The target is lipoate--protein ligase from Pyrodictium, possibly a single domain of it.

Target sequence: MPHLVSSLHSVYKVIRIPGGKTLEITMTVDEECKIVYISISGDFFVYPPEALEMLERELQGCSNTDCITNMVSRTHKSAKALGFTWKQLAETITKLYRTACSSTDT

Starting minibinder: GQLFEEEFVFEVPGDNLTDAQIARFENKPLSNGLMTVRMDIERVGDRLIVRLTVTSKIPLDPNDPEVRRDMLEAVEFHIDIIRSQ

In silico complex, binder last:
Amino acid sequence: MPHLVSSLHSVYKVIRIPGGKTLEITMTVDEECKIVYISISGDFFVYPPEALEMLERELQGCSNTDCITNMVSRTHKSAKALGFTWKQLAETITKLYRTACSSTDT
Amino acid sequence: GQLFEEEFVFEVPGDNLTDAQIARFENKPLSNGLMTVRMDIERVGDRLIVRLTVTSKIPLDPNDPEVRRDMLEAVEFHIDIIRSQ
């Protein structure tokens, strides 16, 4: 069969938060809709600095939107952000995740 | 990749932070996935001299007013964090 489906699917999005800053997100999911890579960057700021990196690591392995919202909620308990609310971040990641998983449907 | 380093200096009124707040400041930077912003604070008279050391994956124009405004926002955000501790 000539059309082999890739086992990984990557999406990249630049998102302007209303009233806030710009988010740049790269996300890769596998065929089971598990996040295998995510990078979150932009012109916002997060404190402490390790919080965003830890969130990226914790989001790896998420296979549903509840996992995503739970990881962001955990980060909110120990971190502060300038340029987005943690609710906005969770909604943005969830929307991108749904887009990435729709692309893996064949 | 190449890292770029830039320095910004701001003066803010001395009553933004007490000496005790400055002394307990852990000096952890801010981050955004592209850069880290370390803040150092020194009291000079009735002013605070705030020095930002920025390490970035992308080039920054230190003379761009928009960049300078974003860095001043970072100073204010960082000061608020220190006050809340």

Every structure and every effect on binding described here is a computed prediction, presumably a reasonable guess, and none was measured.

## Round 1: P29V

The binder's P29, in a loop, only grazed the target's P49. Swapping it for valine was predicted to weaken binding, and the starting design remained the incumbent. V29 made no lasting contact, and the binder's M35 lost touch with the target's F45. Proline restricts the backbone, so it may have helped by shaping the loop.

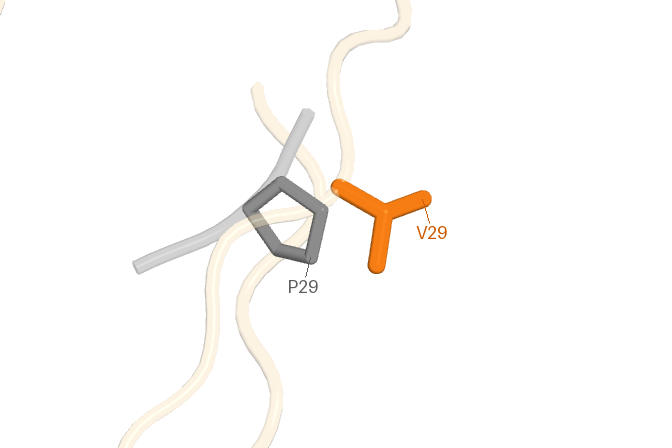
P29V, with the old binder overlaid on the new pose, the old side chain gray and the new one orange; target residues, blue in the close-ups, are too distant to appear here. These views use one predicted model apiece and draw its polar contacts as dashes; some don't hold up in repeat predictions, and the text doesn't count them.

## Round 2: I81R

I81, on the binder's second helix, lay against the target's Y47. With arginine there, the design was predicted to bind far worse. No reliable pose emerged, so its contacts were unknown. A charged side chain was probably a poor substitute for a hydrocarbon against the tyrosine ring.

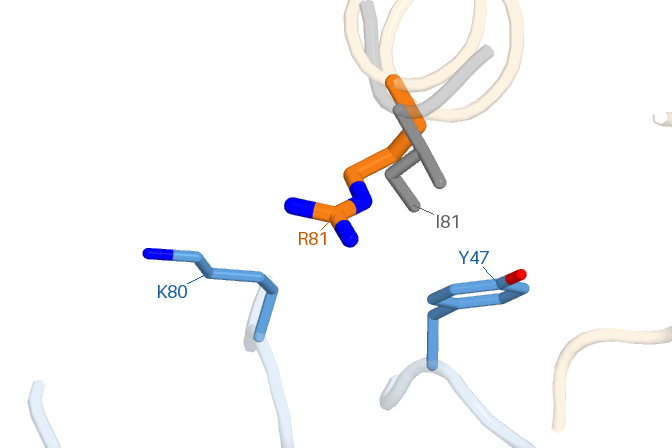
I81R with the target's Y47 and K80.

## Round 3: I81Q

Glutamine, polar but uncharged, replaced the same isoleucine beside the target's Y47. This too was predicted to weaken binding greatly, and the binder again could not be placed with confidence. Charge alone therefore seemed not to be the problem: the position appeared to need a nonpolar side chain.

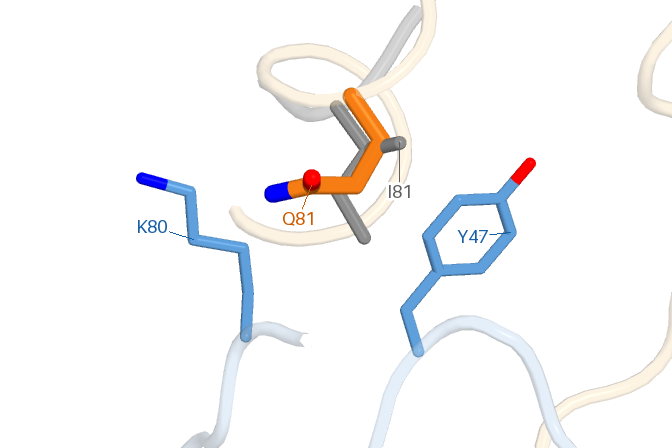
I81Q beside target residues Y47 and K80.

## Round 4: G33I

The binder's loop residue G33 just brushed the target's S41. Isoleucine in its place was predicted to strengthen binding greatly, and this design became the incumbent. I33 rested against the target's G42 and formed a backbone-to-backbone hydrogen bond with it. Glycine can make such a bond too, so the branched side chain probably helped by holding the backbone in a suitable shape while adding contact surface.

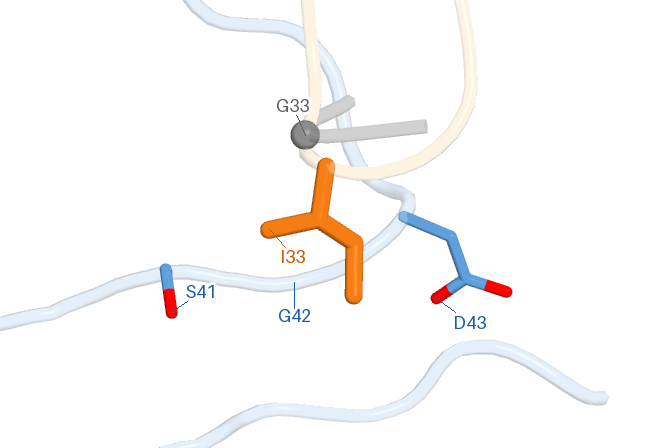
G33I with the target's S41, G42 and D43, the old binder overlaid on the new pose.

## Round 5: F77L

F77, on the binder's second helix, reached the target's F45, Y47, K80, A81 and L82. The swap to leucine was predicted to bind far worse. L77 kept K80 and L82 but lost A81 and both aromatic partners. Leucine, though hydrophobic, apparently lacked the reach and flat face needed to span this patch.

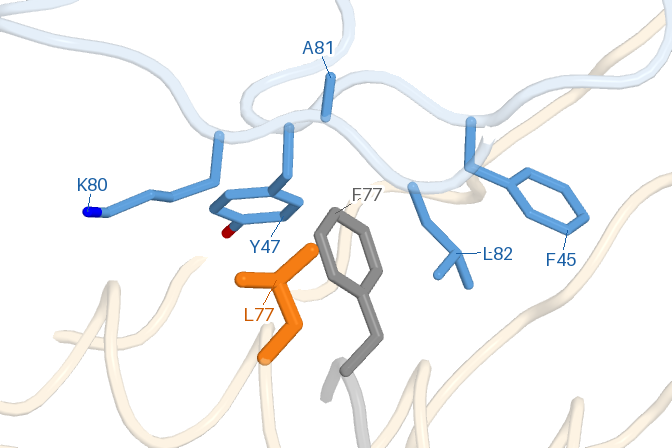
F77L among the target's F45, Y47, K80, A81 and L82.

## Round 6: P62R

P62 sat in a binder loop with no lasting target contact. Arginine there was predicted to strengthen binding, and the design carrying both G33I and P62R became the incumbent. R62 made no stable contact either. Elsewhere, the binder's F25 met the target's Y47, while the binder's E73 regained a salt bridge to the target's K21 and its A74 regained contact with the target's F45. The effect seemed indirect, and the contacts did not reveal its cause.

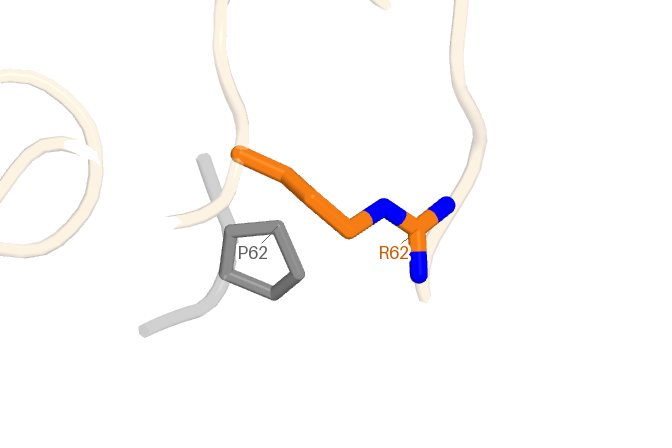
P62R, with no target residue near enough to draw.

## Round 7: S31I

The binder's loop residue S31 lightly touched the target's F44 and F45. Changing it to isoleucine was predicted to weaken binding sharply. I31 only skimmed those residues and the target's P49. The binder's K28 gained the target's Y47, but the binder-to-target contacts of F25 with Y47, L30 with P49 and E73 with K21 disappeared. The added bulk may have shifted the loop without finding a pocket.

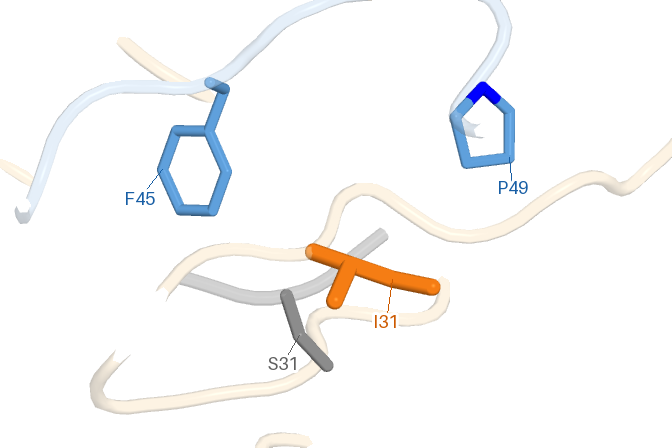
S31I near the target's F45 and P49.

## Round 8: I81L

Leucine replaced the binder's I81, which rested on the target's Y47. Predicted binding was essentially unchanged, and the incumbent stayed. L81 kept Y47 and also touched the target's K80. Set beside arginine and glutamine, this suggested that nonpolar character mattered more here than exact branching.

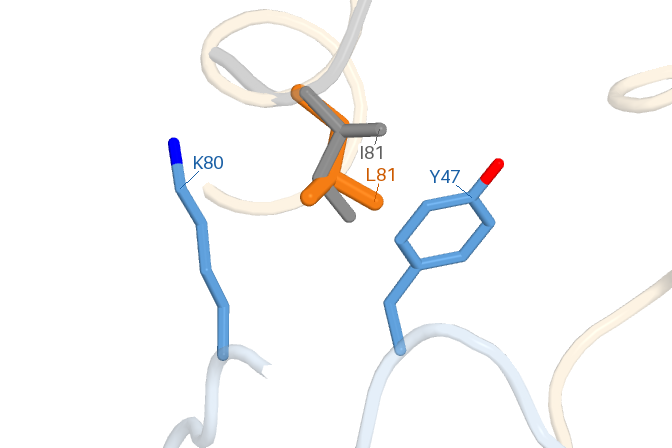
I81L with the target's Y47 and K80.

## Round 9: N32F

The binder's loop residue N32 hydrogen-bonded to the backbone of the target's D43 and nestled against D43, F44 and F45. The phenylalanine variant was predicted to bind far worse. It yielded no trustworthy pose. Despite the aromatic neighbors, the site probably needed a small polar group able to pair with exposed backbone.

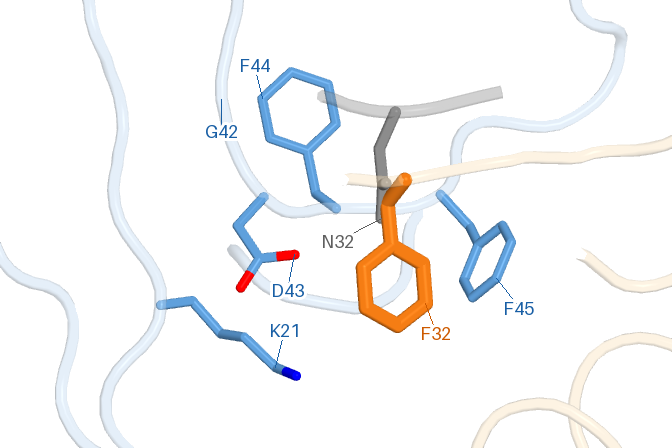
N32F with the target's K21, G42, D43, F44 and F45.

## Round 10: L30M

L30, in the same binder loop, lay across the target's F45, Y47 and P49. Methionine was predicted to weaken binding substantially. M30 kept the aromatic residues but lost P49, and the binder's F25, E73 and A74 lost their respective target partners Y47, K21 and F45. Leucine's compact, branched shape may have seated the loop in a way that a flexible chain could not.

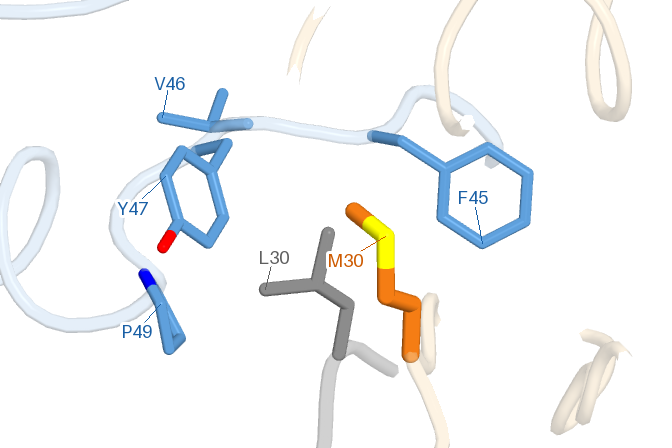
L30M beside the target's F45, V46, Y47 and P49.

## Round 11: P29M

The binder's P29, in marginal contact with the target's P49, was swapped for methionine. The design was predicted to bind worse. M29 found no steady partner. The binder's K28 lost the target's P49 and its salt bridge to the target's E50, and the binder's F25 left the target's Y47. New binder-to-target contacts, N32 with the F44 backbone and E73 with L82, apparently did not compensate. As with valine, a looser loop was a plausible cause.

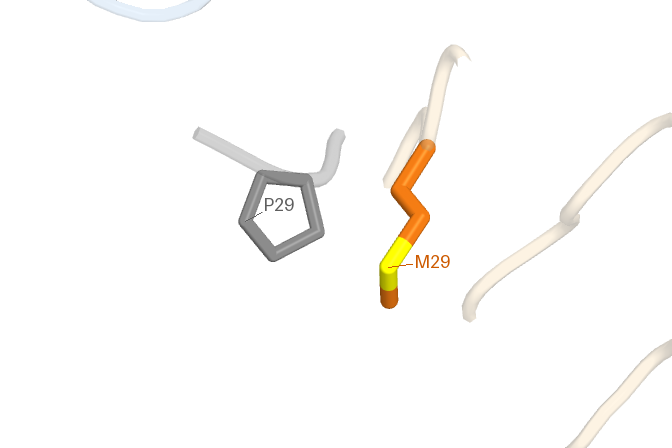
P29M, with no target residue close enough to show.

## Round 12: P29L

Leucine took the place of the same proline at the edge of the target's P49. Weaker binding was predicted again. L29 stayed clear of the target, and the binder's F25 and K28 suffered the same losses as with methionine, although its E73 reached the target's L82 and its Q85 hydrogen-bonded to the target's Y47. Three differently shaped replacements had now fared worse, pointing to proline's backbone constraint as the useful feature.

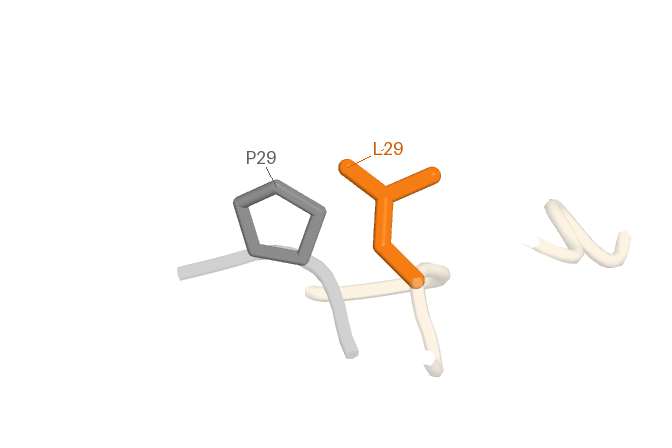
P29L, with no target residue within drawing range.

## Round 13: F77Y

Tyrosine added a hydroxyl to the binder's F77, which spanned the target's F45, Y47, K80, A81 and L82. The swap was predicted to weaken binding. Y77 kept most of that packing, but its contact with Y47 became a hydrogen bond to the backbone, and it also bonded to the K80 backbone. The binder's H78 gained the target's F45, while its S84 lost a hydrogen bond to the target's K80. The ring probably preserved much of what leucine had lost, but accommodating the hydroxyl seemed to cost more than it returned.

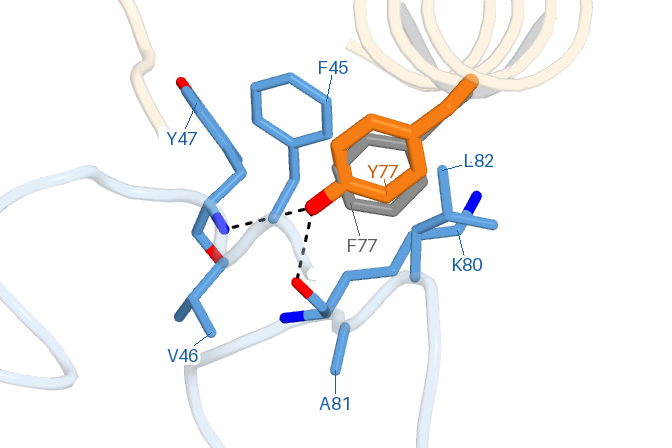
F77Y among the target's F45, V46, Y47, K80, A81 and L82.

## Round 14: L30Y

The binder's L30, touching the target's F45, Y47 and P49, was changed to tyrosine. This variant was predicted to bind worse. Y30 retained those partners, and the binder's H78 gained the target's F45, so the contacts did not explain the decline. Together with methionine, it hinted at a preference for leucine's particular size and shape.

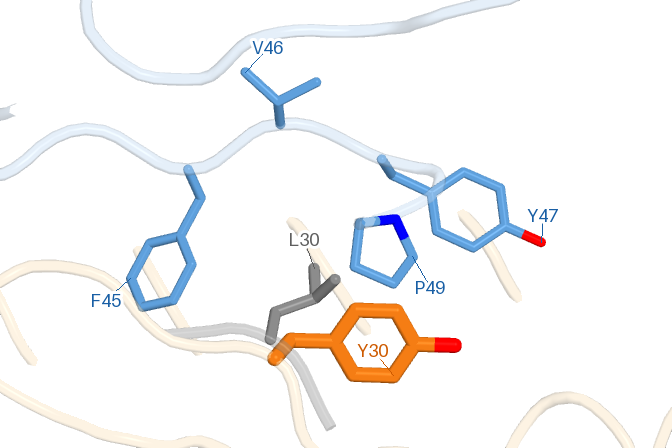
L30Y with the target's F45, V46, Y47 and P49.

## Round 15: A74R

A74, on the binder's second helix, sat against the target's F45. Arginine was predicted to weaken binding severely. R74 touched the target's F45 and L82 and hydrogen-bonded to its D43 backbone, but brought a positive charge close to its K21. On the binder, H78 gained contact with F45 and M35 lost it. Crowding and charge repulsion probably both contributed.

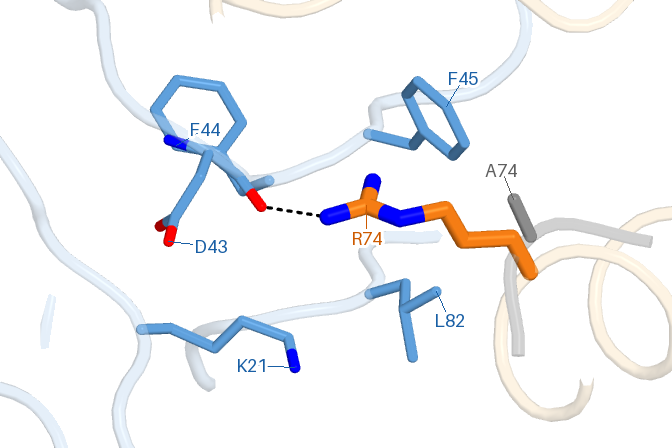
A74R with the target's K21, D43, F44, F45 and L82.

## Round 16: D70S

The binder's D70, also on the second helix, formed a salt bridge with the target's K21. With serine instead, the design was predicted to bind worse. S70 hardly reached the lysine. The binder's N32 and Q85 gained hydrogen bonds, but its F25, L30 and I33 lost the target's Y47, P49 and D43, respectively. A short, neutral side chain presumably could not replace the charge pairing that anchored this part of the helix.

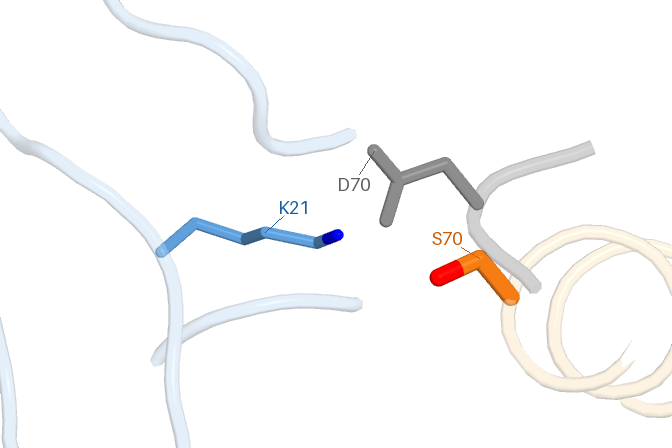
D70S beside the target's K21.

## Round 17: N32P

Proline replaced the binder's N32, which bonded to the target's D43 backbone and touched D43, F44 and F45. Much weaker binding was predicted. P32 still met D43 and F45 but lost F44 and the hydrogen bond. The binder's I33 and L34 also left D43, and its F25 left the target's Y47, despite new contacts from I33 and H78. Like phenylalanine, proline lacked asparagine's side-chain amide, and it may also have bent the loop.

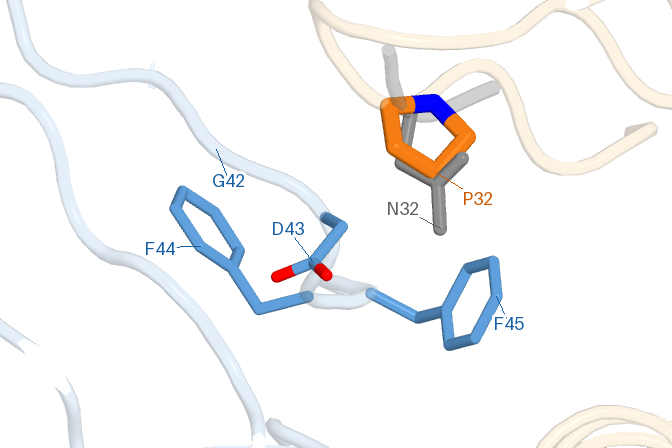
N32P with the target's G42, D43, F44 and F45.

## Round 18: I33V

The binder's I33 lay against the target's G42 and D43, with a backbone hydrogen bond to G42. Trimming it to valine was predicted to leave binding about the same, so the incumbent stood. V33 preserved all these contacts. Both residues branch close to the backbone, which may have mattered more than isoleucine's extra carbon.

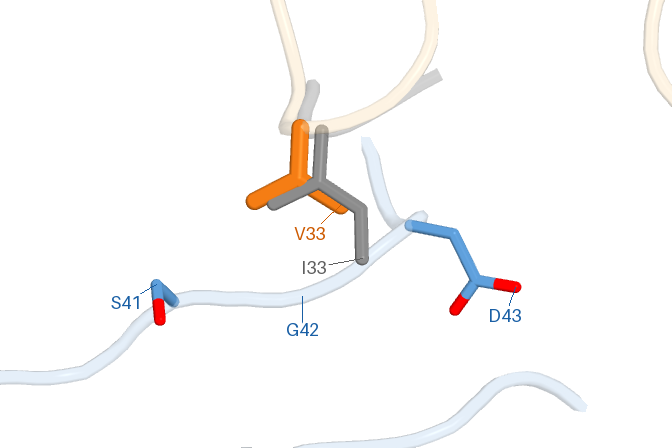
I33V near the target's S41, G42 and D43.

## Round 19: A74M

The binder's A74, against the target's F45, was swapped for methionine. Binding was predicted to weaken. M74 touched the target's F45 and L82, and the binder's D80 and Q85 gained polar contacts with the target's K80 and Y47. However, the binder's F77 lost F45, its F25 lost Y47, and its E73 lost the salt bridge to the target's K21. Even uncharged bulk seemed to displace useful neighbors, with arginine's charge perhaps explaining its larger penalty.

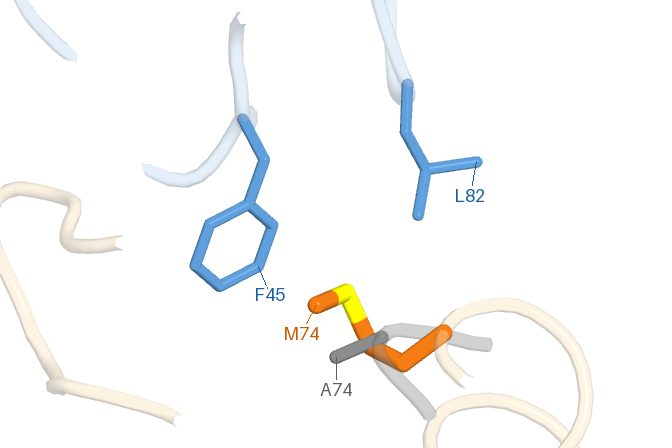
A74M beside the target's F45 and L82.

## What the predictions favor

The best design carried G33I and P62R. It had a confidently modelled interface and was predicted to bind far better than the starting design.

Final sequence: GQLFEEEFVFEVPGDNLTDAQIARFENKPLSNILMTVRMDIERVGDRLIVRLTVTSKIPLDRNDPEVRRDMLEAVEFHIDIIRSQ

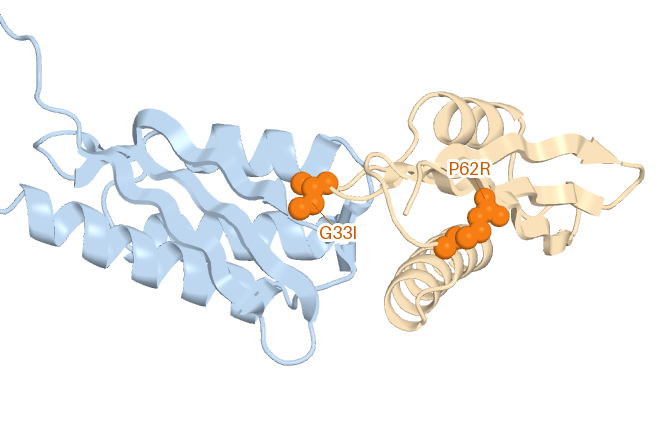
The whole final complex, with the target pale blue, the binder pale orange and the side chains that differ from the start as orange spheres.

The predictions favored close-fitting nonpolar cover for the target's F45 and Y47 and the adjoining P49, A81 and L82. On the binder, that meant phenylalanine at 77, leucine at 30, isoleucine or leucine at 81, and a small alanine at 74, supported by F25, M35 and V37.

Along the target's G42 to F44, they favored backbone hydrogen bonding, with asparagine at binder position 32 and isoleucine or valine at 33. The target's K21 was best met by the binder's acidic D70 and E73. The binder's K28 paired with the target's E50 and its S84 with the target's K80, though neither was swapped. Proline at binder position 29, serine at 31 and arginine at 62 were preferred despite little or no direct contact.

The changes to avoid in the binder were polar residues at 81, bulk at 31 or 74, loss of the amide at 32 or the proline at 29, and a lost acid or added positive charge near the target's K21. Even conservative swaps at 30 and 77 were predicted to weaken binding, and extra contacts often failed to help when established ones were displaced.